# Shaping a nanobody against a toxin-antitoxin repressor

A glutamate on one of the target's helices sat amid polar partners from the starting nanobody, which met both its side chain and its backbone. The target was the cytotoxic translational repressor of a toxin-antitoxin stability system from the Terrabacteria group.

Target sequence: MPTFETHPRFERDVAKLTQEQYTQWKRALKVFIEAVNTRQFPPHLRVKRVRSVQGVWEMSWAEDGRATFEYGDERRQGETHVYWRRVGTHDIFRNP

Starting nanobody: EVQLVESGGGLVKPGGSLRLSCAASGFTVRSKATAWFRQAPGKEREFVSAIDLVGDTEYADSVKGRFTISRDNAKNSLYLQMNSLRAEDTAVYYCAAQRESNFVLTTEEDYDYWGQGTLVTVSS

Every structure and binding effect described here was computed, not measured. Numbering runs sequentially along each chain and follows no antibody scheme. All swaps were made in the binder, each trial starting from the best design so far.

## CDR1 beside the target's E11

Trial 1 swapped T to N at position 28, where threonine hydrogen-bonded with the target's E11 and rested against E11 and A15. Predicted stability hardly moved, and the swap was not kept. Asparagine preserved the bond made by the binder's backbone, lost the one to E11's backbone, and leaned on the target's V14, which the binder's R30 and S31 no longer touched. The contacts seem to have been reshuffled without gain.

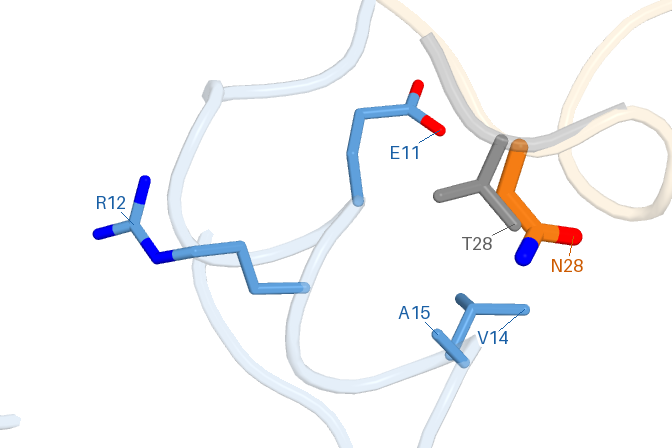
T to N at position 28, with the old side chain gray, the new one orange, and the target's E11, R12, V14 and A15 blue. These views use one predicted model apiece and draw its polar contacts as dashes; the text follows the consensus of the predictions, so the two can differ.

Trial 2 changed F to W at position 27, a residue that only grazed the target's E11. The complex was predicted to be about as stable as before, so phenylalanine stayed. Tryptophan also just brushed E11, suggesting that the larger ring found no more surface to cover.

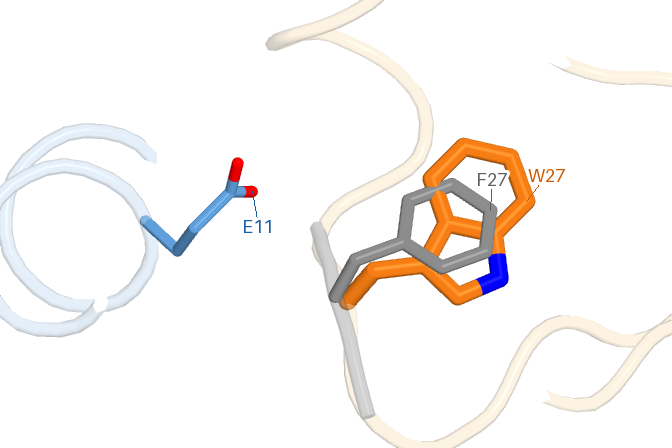
F to W at position 27, beside the target's E11.

## The nonpolar surface and its borders

In CDR3, trial 3 swapped F to M at position 103, whose ring lay against the target's M1, P2 and I33. The computed effect was neutral, and the starting design stood. Methionine reached only M1, so the other contacts may have been dispensable with a long, nonpolar side chain in place.

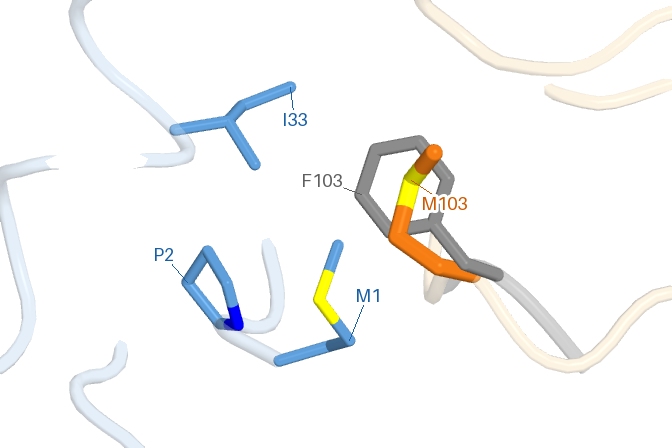
F to M at position 103, with the target's M1, P2 and I33.

Trial 4 combined K to L at position 32 with L to N at position 53. The CDR1 lysine had a hydrogen bond to the target's T6 and a salt bridge to E11, while the CDR2 leucine covered the target's F4 and L29. The pair was predicted to destabilize the complex severely and was discarded. The variant could not be placed reliably on the target. Losing a charge pair and a nonpolar contact together could explain this, but neither swap was tested alone.

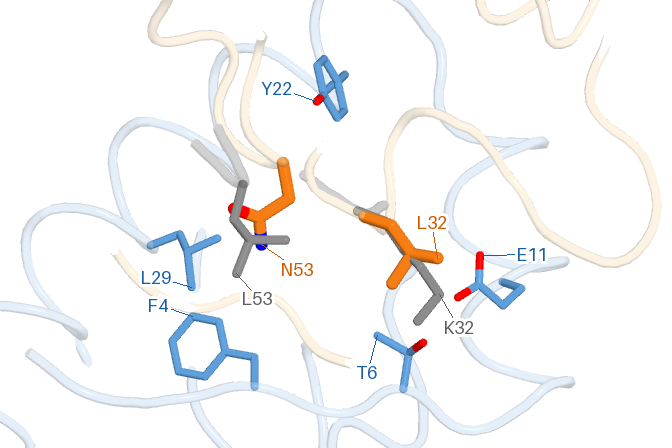
K to L at position 32 and L to N at position 53, laid onto the earlier design's pose, with the target's F4, T6, E11, Y22 and L29.

Trial 5 swapped L to I at position 53, replacing that same leucine over the target's F4 and L29. This was predicted to stabilize the complex and gave a new best design so far. Isoleucine touched only F4, and the binder's E100 lost contact with the target's H81. The contacts do not explain the gain.

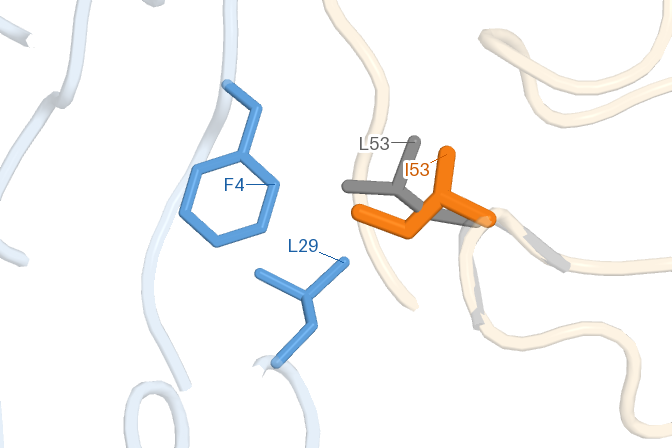
L to I at position 53, against the target's F4 and L29.

Trial 6 paired R to T at position 30 with F to V at position 103. The CDR1 arginine had bonded to the target's backbone at V14 and L17, lain along V14 and Y22, and bonded to Y22 through its own backbone. The phenylalanine touched the target's M1 and I33. A large destabilization was predicted, and both swaps were dropped. No trustworthy binding arrangement emerged. The shorter side chains may have fallen short of their partners, though their effects cannot be separated.

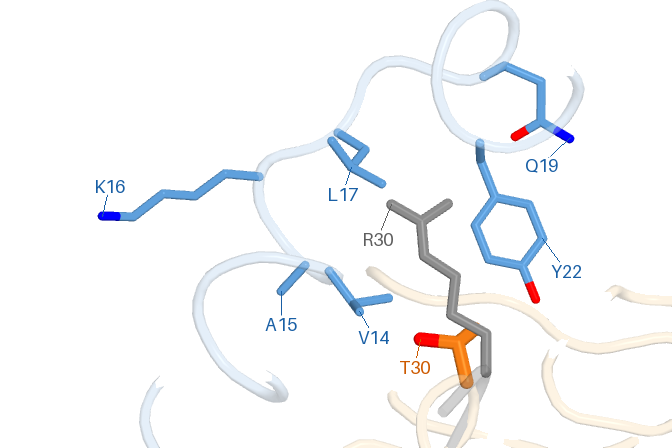
R to T at position 30, with target residues including V14, L17 and Y22.

## The target's first strand and adjoining helix

Trial 7 changed N to I at position 102, where the CDR3 asparagine made only glancing contact with the target's T3 and R76. The swap was predicted to destabilize the complex greatly and was set aside. Isoleucine settled against T3, while the binder's E100 stopped resting on the target's E5. Next door, the binder's S101 paired backbone to backbone with the target's F4, and a side chain branched so near the main chain may have strained this stretch of loop.

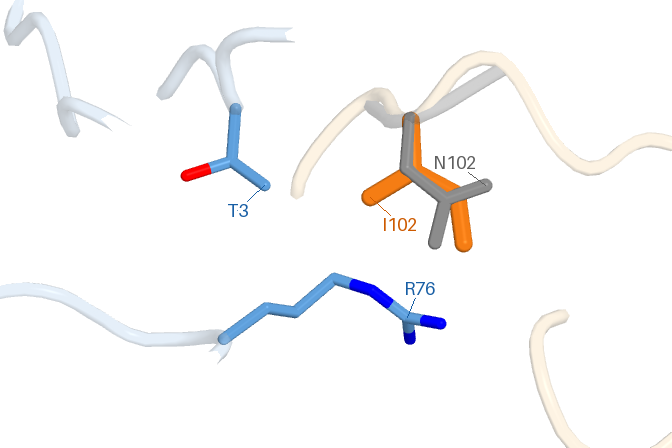
N to I at position 102, near the target's T3 and R76.

Back in CDR1, trial 8 swapped S to T at position 31. Serine hydrogen-bonded to the target's E11 and touched V14. The modelled complex became more stable, and the swap was carried forward. Threonine kept the bond and fitted against the target's F10, E11 and V14, although the binder's framework N73 lost a bond to the target's A15 backbone. The added methyl group probably filled a small space while the hydroxyl kept its job.

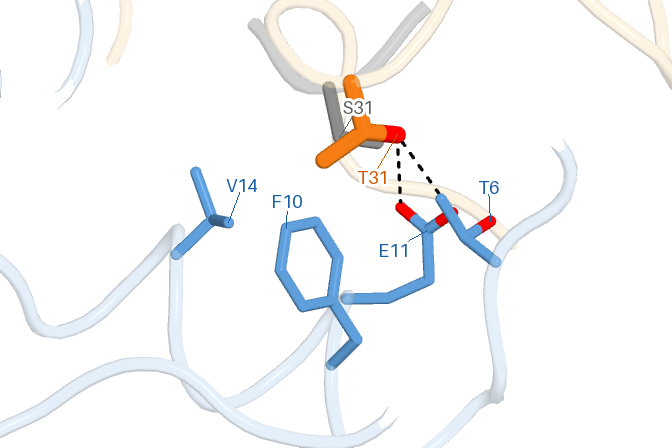
S to T at position 31, among the target's T6, F10, E11 and V14.

Trial 9 swapped E to S at position 100. This CDR3 glutamate lay against the target's R75 and E5, forming a salt bridge with the former while sharing the latter's negative charge. Serine was predicted to stabilize the complex and joined the best design so far. It touched only E5, and the binder's T28 eased away from the target's E11. Relief from charge repulsion apparently outweighed the lost salt bridge.

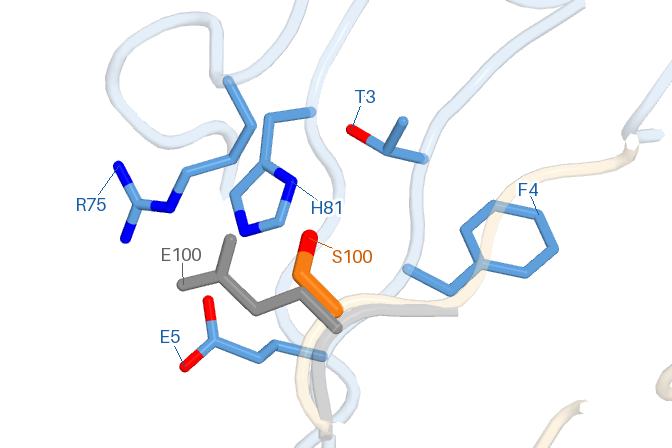
E to S at position 100, with the target's T3, F4, E5, R75 and H81.

Trial 10 tried N to V at position 102, where asparagine now rested on the target's R76. Predicted stability fell sharply, so asparagine remained. Valine met the target's T3, and the binder's T28 and I53 regained close contact with the target's E11 and L29, respectively. That valine and isoleucine fared alike suggests that the loop needed asparagine's polarity or its tolerance of unusual backbone angles.

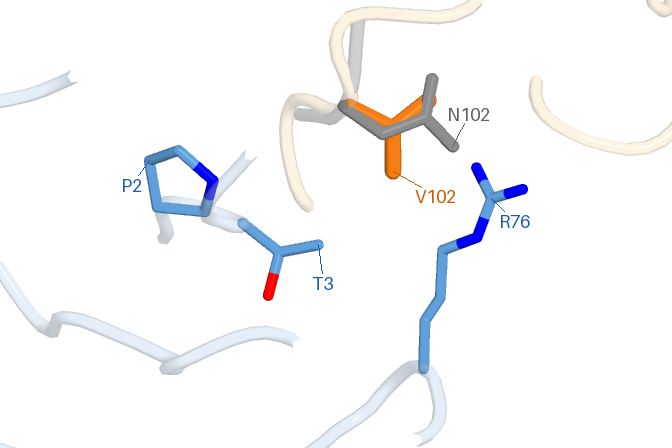
N to V at position 102, with the target's P2, T3 and R76.

In trial 11, the swap was R to Y at position 99, whose CDR3 arginine formed a salt bridge with the target's E5. It was predicted to destabilize the complex and was not adopted. Tyrosine lay against E5 without bonding to it, probably a poor exchange for an opposite charge.

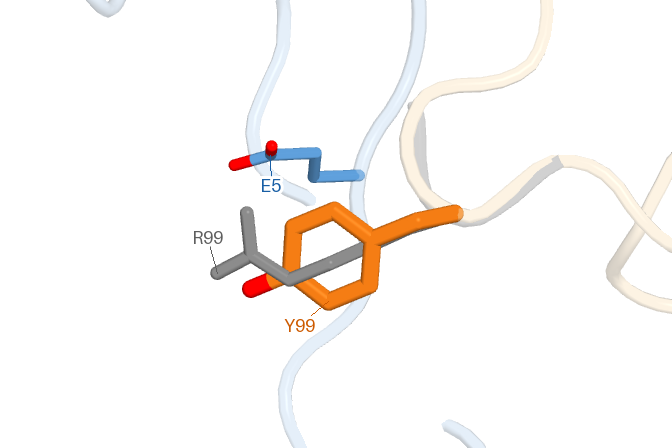
R to Y at position 99, beside the target's E5.

Trial 12 joined T to K at position 28 with F to V at position 103. Threonine had hydrogen-bonded with the target's E11 and touched V14, while phenylalanine covered the target's M1, P2 and I33. Together the swaps strongly destabilized the modelled complex, and neither was retained. Lysine lay against E11 and kept the bond from its own backbone, and the binder's I53 reached the target's L29, but valine found no lasting partner. Valine's short reach is a plausible cause, although it was never tried alone.

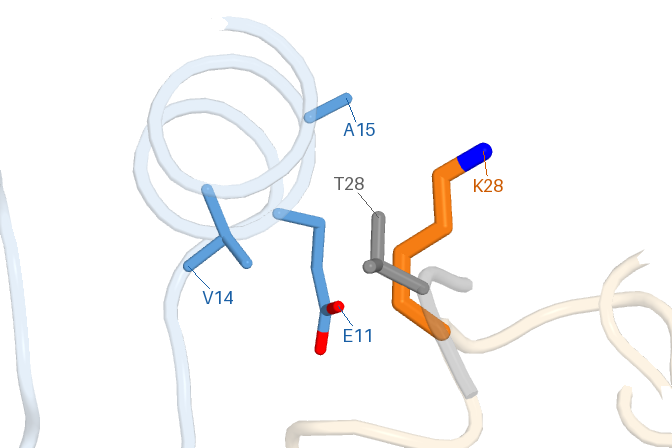
T to K at position 28, with the target's E11, V14 and A15.

Trial 13 swapped R to H at position 99, again replacing the arginine paired with the target's E5. Little change in stability was predicted, and arginine stayed. Histidine both touched E5 and hydrogen-bonded to it. Elsewhere, the binder's T28 closed against the target's E11, and the binder's R30 bonded to the target's L17 backbone. Set beside tyrosine, this suggests that a polar bond to E5 mattered more than simple contact.

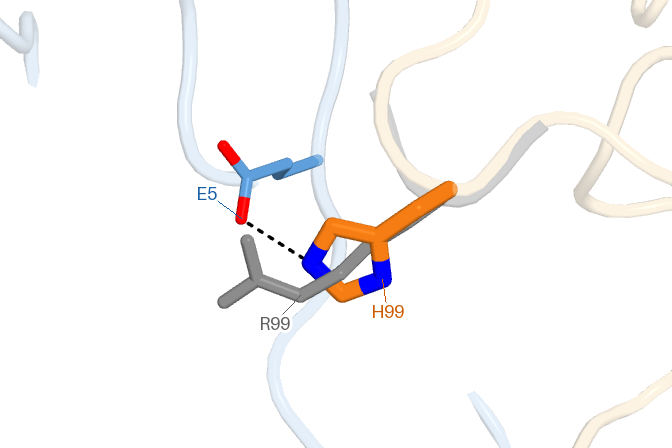
R to H at position 99, beside the target's E5.

## Around the helix bearing the target's Y22 and K26

Trial 14 changed V to N at position 54, where the CDR2 valine nestled among the target's K26, L29 and K30. The complex was predicted to be far less stable, and valine was retained. Asparagine scarcely reached those residues, though the binder's T28 gained contact with the target's E11. Lysine stems are nonpolar, so together with the leucine they probably formed a patch ill suited to an amide.

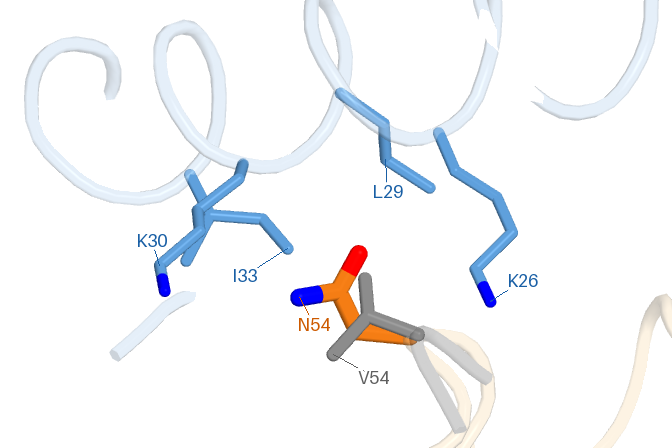
V to N at position 54, facing the target's K26, L29, K30 and I33.

Trial 15 combined G to D at position 55 with D to E at position 110. The CDR2 glycine had no consistent target contact, and the CDR3 aspartate formed a salt bridge with the target's R76. The pair was predicted to stabilize the complex, and both swaps were kept. The binder's new D55 lay against the target's Y22 and K26, with a hydrogen bond to the tyrosine and a salt bridge to the lysine, while its E110 preserved the bridge to R76.

The binder's T28 and I53 also gained contact with the target's E11 and L29, and its R30 lost a bond to the target's V14 backbone. The new bonds at position 55 offer a likely explanation, but the credit belongs to the pair.

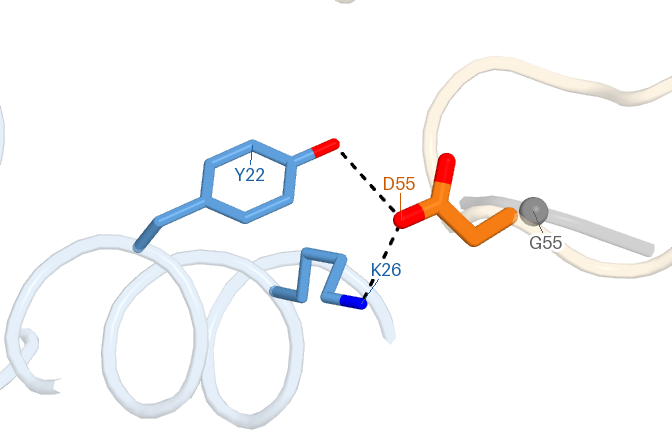
G to D at position 55, with the target's Y22 and K26.

Trial 16 swapped T to H at position 31, where threonine fitted against the target's F10, E11 and V14 and bonded to E11. Histidine was predicted to destabilize the complex heavily and was rejected. It still touched F10 and bonded to the target's W25, but gave up E11 and V14. The binder's K32 lost its bond to the target's T6, while the binder's R30 gained a backbone bond to the target's Y22. The ring was probably too bulky for a space that accommodated serine or threonine.

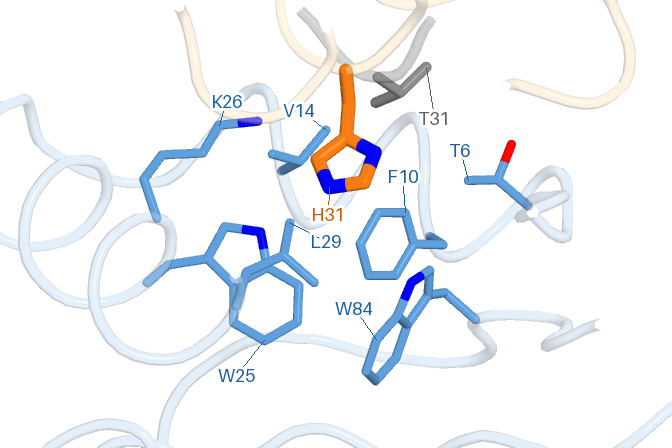
T to H at position 31, with target residues including T6, F10, V14 and W25.

## The whole interface

The best design overall came from trial 15, and its confidently modelled complex was predicted to be far more stable than the starting one. It carried S to T at position 31, L to I at position 53, G to D at position 55, E to S at position 100 and D to E at position 110.

Final nanobody: EVQLVESGGGLVKPGGSLRLSCAASGFTVRTKATAWFRQAPGKEREFVSAIDIVDDTEYADSVKGRFTISRDNAKNSLYLQMNSLRAEDTAVYYCAAQRSSNFVLTTEEEYDYWGQGTLVTVSS

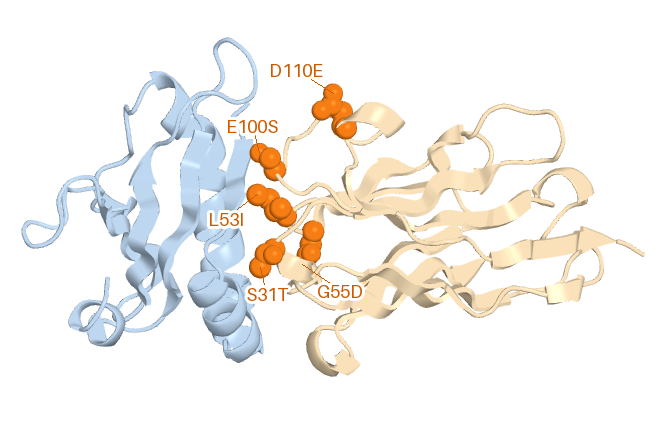
The final complex, with the target pale blue, the binder pale orange, and side chains that differ from the start as orange spheres.

In CDR1, the predictions favored a small hydroxyl-bearing residue at position 31, preferably threonine, against the target's F10, E11 and V14. In CDR2, they favored branched nonpolar residues at 53 and 54 over the target's F4 and L29, bordered by acids at 55 and 56 facing its K26 and K30. In CDR3, they favored a polar partner for the target's E5 at 99, a small neutral residue at 100, asparagine at 102, and phenylalanine or methionine at 103, with an acid at 110 facing the target's R76.

The predictions argued against bulk at binder position 31, an amide at 54, tyrosine at 99, a negative charge at 100 and branched nonpolar residues at 102. Replacing the binder's R30 or K32, or putting asparagine at 53 or valine at 103, also looked risky, though that evidence came only from paired swaps.